# Fitting a helical minibinder to a STAS/SEC14 domain

A protein surface that mixes oily side chains with polar and charged ones poses a chemical problem: a binder has to cover the first kind without stranding the second away from water. The target here, a STAS/SEC14 domain-containing protein from Cytophagales, presents such a surface.

Target sequence: MPNVLAYSRVYFENASGSVAEHPEGFAVLSWHKGPRHLNDFKAVLNHLDRLLRLRNWSKLLADQQLMTPFTPEETAWVMQDWLPRAVGEGPYRYAAVILPLDVFARLASQSVLSESQKKFVAYQHCATEAEAVQWLRQLG

The 73-residue starting minibinder: SREELRRRLRELKEDMEEQRRNFQRELRRVERMAENGEADEEEVRRLMARIFFFMFFQMTYYAYKISEVEKLL

Each trial made substitutions in the best binder so far, called the parent. All structures were modeled rather than measured, so every effect on binding is a prediction too.

## 1. L27K+E31R+V44A

L27K+E31R+V44A scored below the starting design. Binder R31 formed a salt bridge with target E115, but gave up glutamate's hydrogen bonds to target S114 and S116. The binder's K27 lost hold of target Q117, and its A44 only grazed target F120. The new charge pair apparently could not repay these losses.

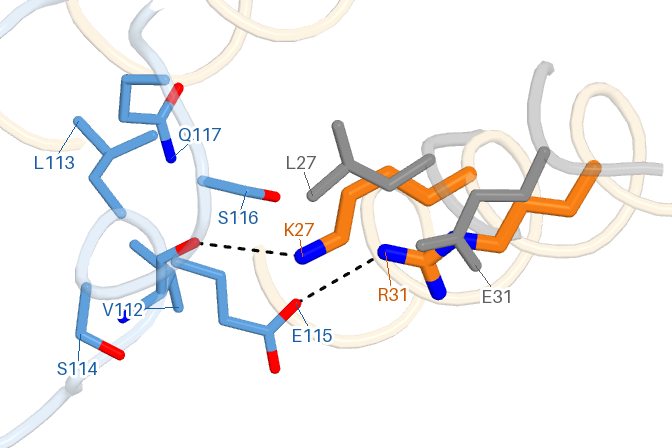
E31R and L27K near target S114, E115, S116 and Q117, with old side chains gray, new ones orange and target residues blue. These views use one predicted model apiece and draw its polar contacts as dashes; only those that persist from model to model count as bonds in the text.

## 2. R28Y+A49Y+A63E

The predicted effect of R28Y+A49Y+A63E was negative, and the binder could not be placed reliably. Its A63 had rested against target R106 and L107, while its R28 and A49 made only glancing contact. Larger replacements for the alanines may have crowded the interface.

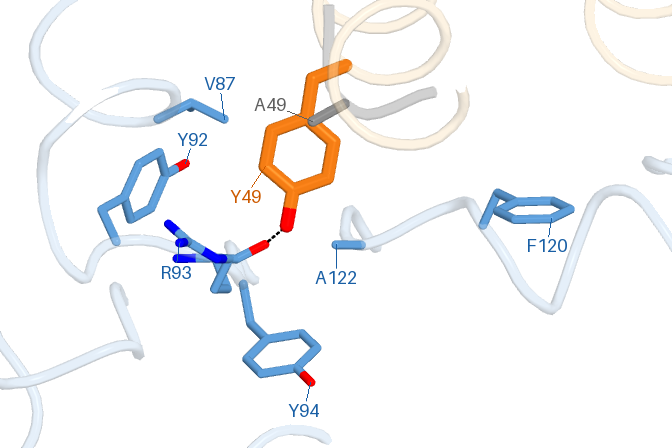
A49Y near target V87, R93 and A122.

## 3. E17Q

E17Q was predicted to be harmless but no improvement, and was not kept. Glutamine turned a faint contact with target Q110 into a hydrogen bond. Such bonds compete with water, which may explain the lack of benefit.

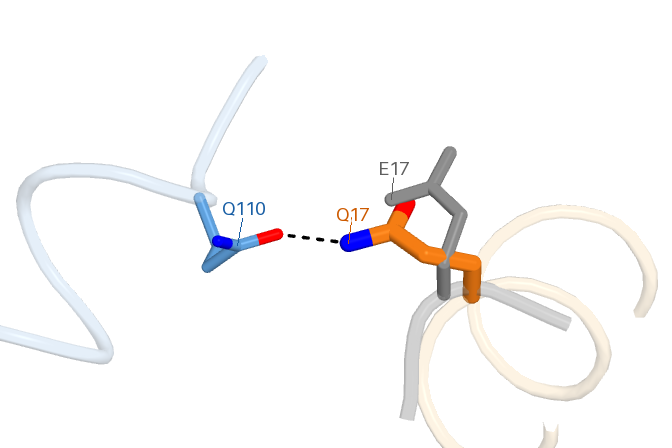
E17Q beside target Q110.

## 4. F53M+F56Q+Y64E

F53M+F56Q+Y64E scored far below the parent, with no dependable binding geometry. Binder F53 had covered target M79 and L83, F56 had met target V97, Y123 and H125, and Y64 had lain against target P69, P100 and V103. Removing these rings together probably sacrificed too much nonpolar contact.

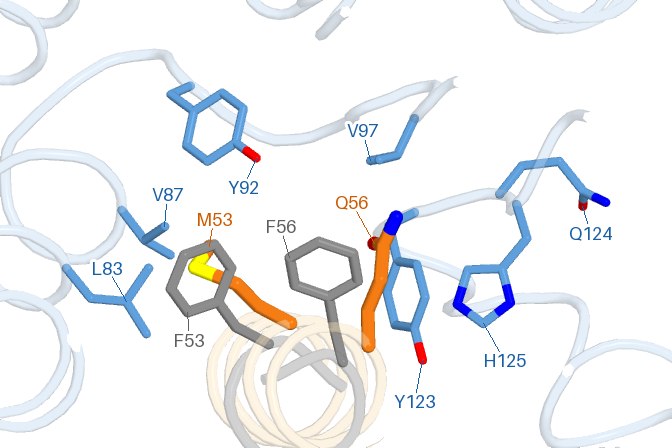
F53M and F56Q overlaid on the parent's pose, near target L83, V97 and Y123.

## 5. Q24E+E31R+I66R

Q24E+E31R+I66R was predicted to be very harmful, and left the binder's position uncertain. Binder Q24 had hydrogen-bonded to the backbone of target V112, and glutamate lacks glutamine's donor group. Arginine also replaced an isoleucine touching target R106, suggesting charge repulsion.

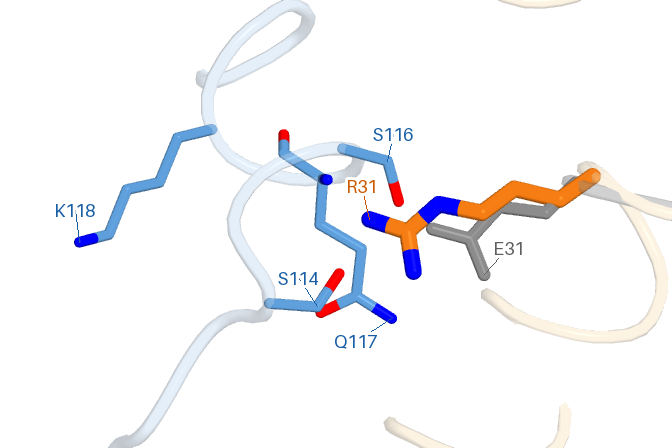
E31R overlaid on the parent's pose, near target S114, S116 and Q117.

## 6. L27I+F57M+A63M

For L27I+F57M+A63M, the predicted effect was negative, and no convincing complex emerged. Binder L27 had contacted target Q117, while F57 had nestled against target F70, T75 and V78. Every replacement was nonpolar, so shape or size was the likelier problem.

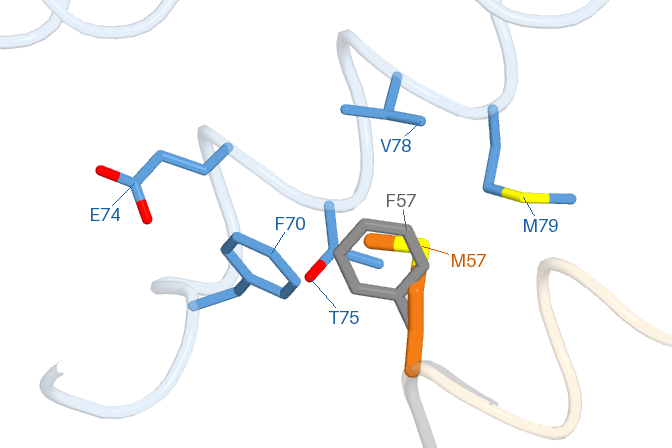
F57M overlaid on the parent's pose, near target F70, T75 and V78.

## 7. F52K

F52K scored below the parent. The phenylalanine had sat among target L113, F120, V121, A122 and Y123, and with lysine the binder had no reliable placement. Burying a charge in this oily patch was probably costly.

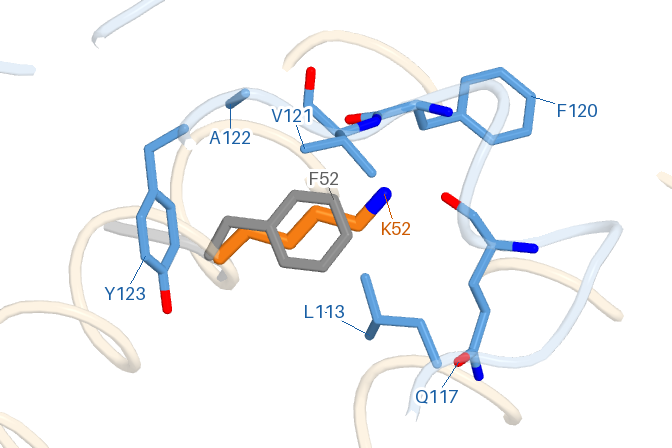
F52K overlaid on the parent's pose, near target L113, F120 and Y123.

## 8. E31F+V44I+E70D

E31F+V44I+E70D was predicted to be harmful. Binder I44 still met target F120, and binder D70 preserved the salt bridge to target R106. The new F31 touched target Q117 and F120 but could not hydrogen-bond to the target's serines, while binder L27 lost its contact. Either loss may have contributed.

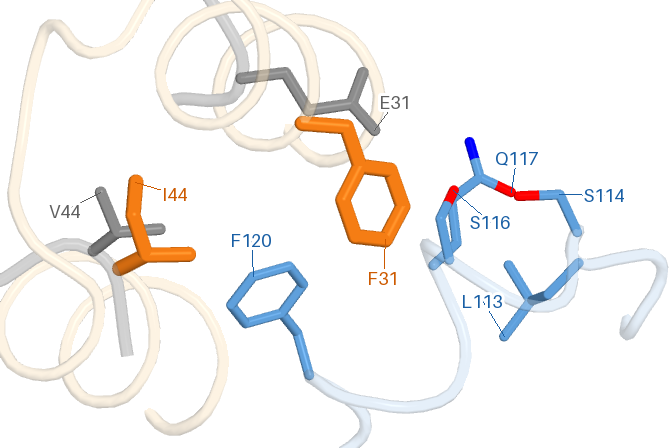
E31F and V44I near target S114, S116, Q117 and F120.

## 9. F57L

F57L scored about level with the parent and was not adopted. Leucine kept contact with target F70 and T75 and exchanged V78 for M79. This patch seemed to accept a nonpolar side chain without a ring.

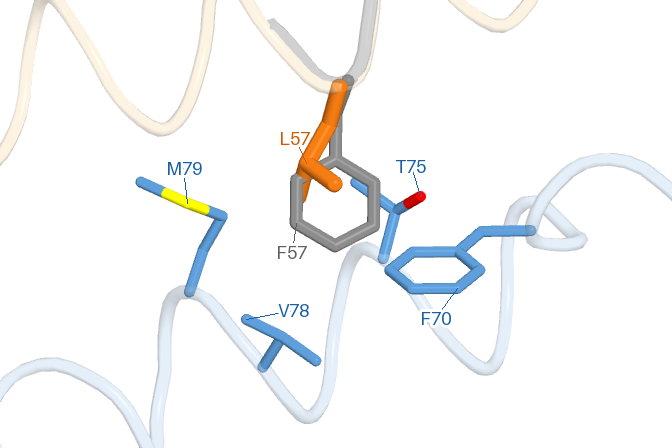
F57L among target F70, T75, V78 and M79.

## 10. E31K+F52L+E70Y

The predicted effect of E31K+F52L+E70Y was strongly negative. The substitutions removed the glutamates that had engaged target S114, S116 and R106, and shrank the side chain facing target F120. Without a trustworthy model of the complex, the cause remained open.

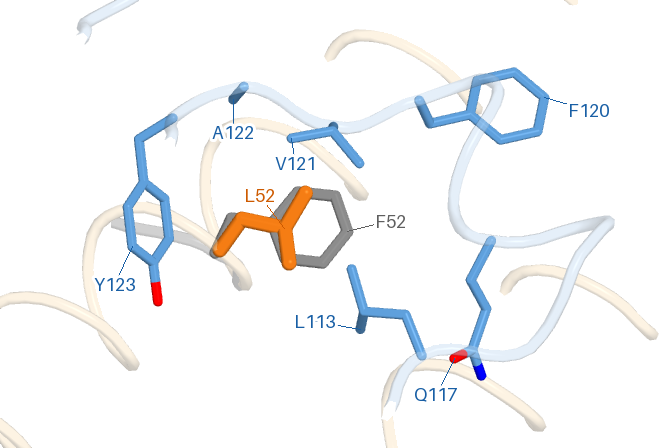
F52L overlaid on the parent's pose, near target L113, F120 and Y123.

## 11. R45G

R45G scored below the parent. The arginine had only brushed target R93 and F120, and glycine made no lasting contact, so the interface explained little. Glycine's flexibility may have destabilized the binder's second helix.

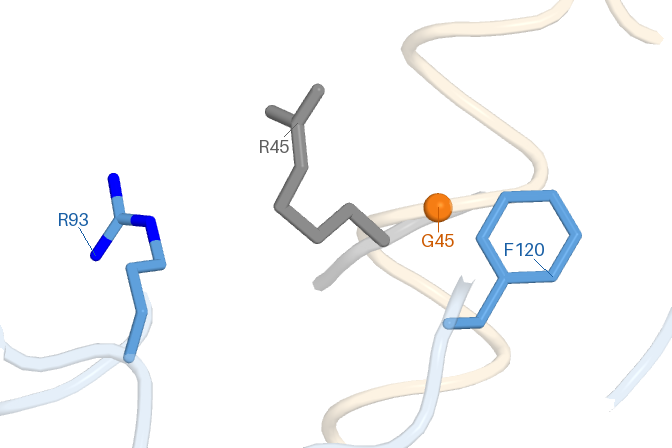
R45G beside target R93 and F120.

## 12. R28E+F54L+A63G

R28E+F54L+A63G was predicted to be harmful. Binder position 28 stayed peripheral, and L54 reached target L83 as well as M79. Binder G63, however, lost alanine's close fit against target R106 and L107. That loss, or glycine loosening the helix, could account for the result.

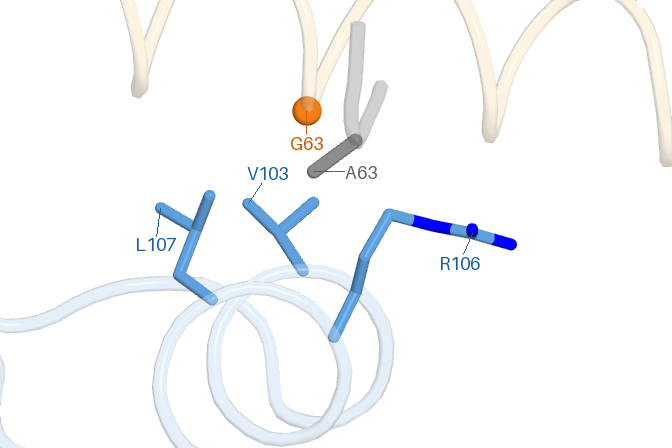
A63G near target V103, R106 and L107.

## 13. F54K

F54K scored above the starting design and became the new parent. Lysine leaned on target M79 as phenylalanine had, so the contacts did not explain the gain. Perhaps its hydrocarbon stem supplied enough packing while its charged tip stayed in water.

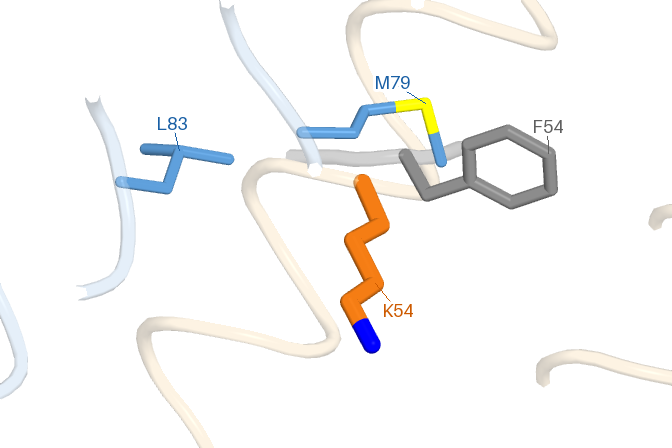
F54K beside target M79 and L83.

## 14. F56R+T60Q+S67M

F56R+T60Q+S67M had a large positive predicted effect, and all three substitutions were carried forward. Binder R56 stayed against target V97 and Y123 and added a hydrogen bond to target Q64. Where threonine had made little contact, binder Q60 also bonded to that glutamine and touched target F70. Binder M67 traded serine's hydrogen bond with target D102 for packing across D102, V103 and R106.

Longer reach plausibly outweighed the contacts lost elsewhere, including a salt bridge from binder K71 to target D102, though no substitution could be credited alone.

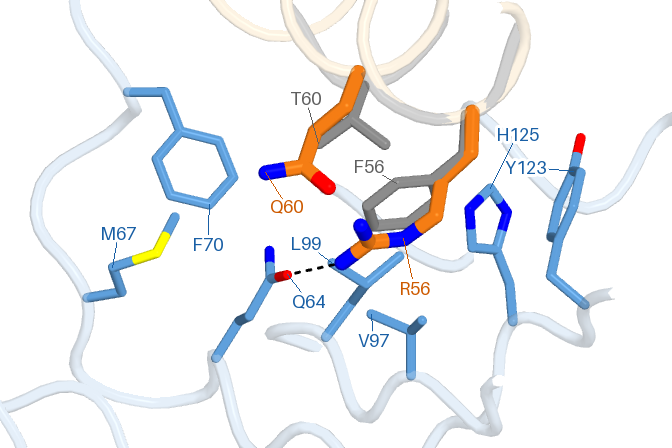
F56R and T60Q near target Q64, F70, V97 and Y123.

## 15. R50A+R56E+M67I

Against this new parent, R50A+R56E+M67I was predicted to be harmful. Binder I67 kept methionine's partners, but A50 lost contact with target P84. Binder E56 lay against target Y123 and H125, without arginine's contact to target V97 or hydrogen bond to target Q64. The shorter side chains may have left gaps.

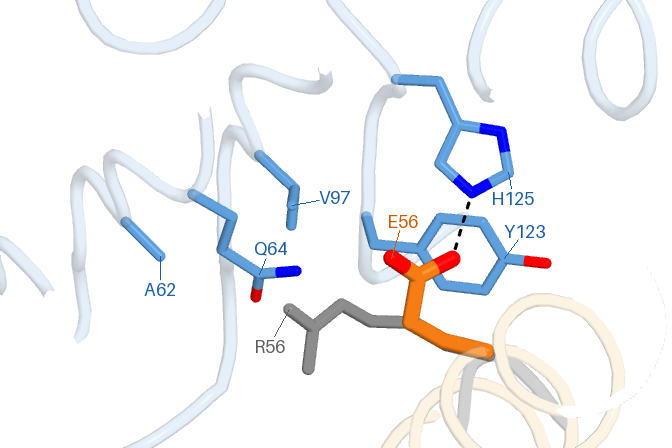
R56E near target Q64, V97, Y123 and H125.

## 16. E31Q+F52Y+Y64D

E31Q+F52Y+Y64D scored far below the parent, and its binding geometry was unresolved. Binder position 52 gained a hydroxyl in oily surroundings, while a small charged side chain replaced the ring covering target P69 and V103. Either could have hurt, as could neutralizing binder E31.

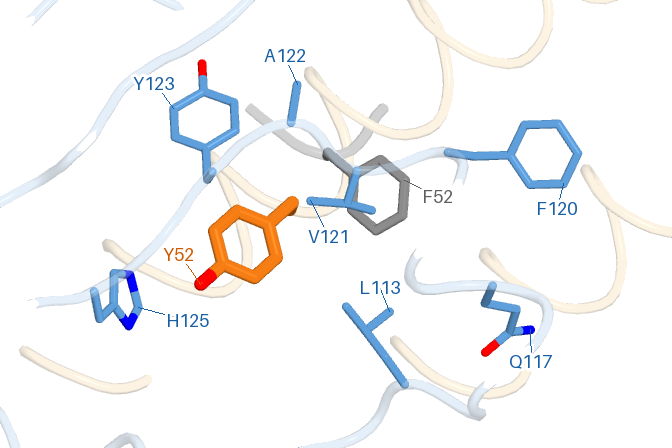
F52Y near target L113, F120 and Y123.

## 17. R20L+R50L+F52L

R20L+R50L+F52L was predicted to be helpful and became the parent. Binder L20 reached target V112, where arginine had had no steady partner, and L50 extended its coverage from target P84 to L83 and V87. Binder L52 retained most of phenylalanine's neighbors. Elsewhere, binder R45 gained hydrogen bonds to the target backbone at K119 and V121, while binder E31 lost some of its own. Wider nonpolar coverage probably contributed.

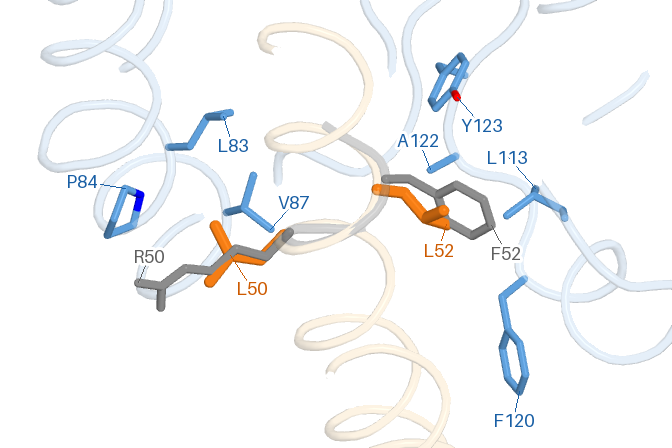
F52L and R50L near target L83, P84, V87, F120 and Y123.

## 18. Q58I

The predicted effect of Q58I was roughly neutral, so the parent stayed. Both side chains touched target M79. New contacts elsewhere, such as binder M59 with target L107, may have been offset by losses, including binder L20 with target V112.

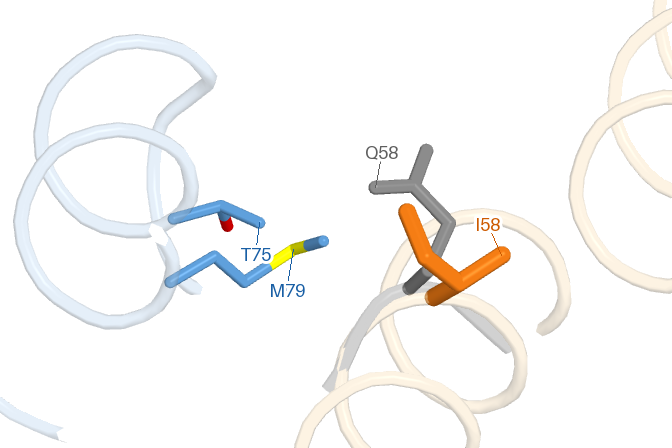
Q58I beside target T75 and M79.

## The best design

The best design came from trial 17 and scored far above the start, with a confidently predicted interface. It carried R20L+R50L+F52L+F54K+F56R+T60Q+S67M.

Its sequence: SREELRRRLRELKEDMEEQLRNFQRELRRVERMAENGEADEEEVRRLMALILFKMRFQMQYYAYKIMEVEKLL

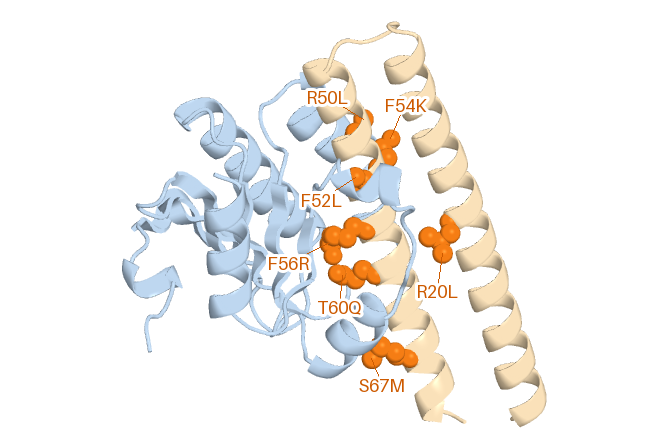
The final complex, with the target pale blue, the binder pale orange and substituted side chains as orange spheres.

## What this target wants

The predictions favor a largely nonpolar face on the binder's second helix. That means leucine at 50 and phenylalanine at 53 over target L83 and V87, and leucine or phenylalanine at 52 and 57, facing target F120 and F70 respectively. Farther along, they favor alanine at 63, tyrosine at 64 and methionine at 67.

Long polar side chains suit other binder positions: lysine at 54, arginine at 56 and glutamine at 60. In the final model, binder Q60 hydrogen-bonded to target Q64, while R56 had switched to target H125. Around the edge, the binder's Q24, E31 and R45 supplied hydrogen bonds, and its E42 and E70 paired with target R93 and R106.

The clearest things to avoid are lysine at binder position 52 and glycine at 45. With less certainty, because these substitutions came in groups, the predictions also disfavor replacing E31 or A63, or exchanging the ring at 64 for an acidic side chain.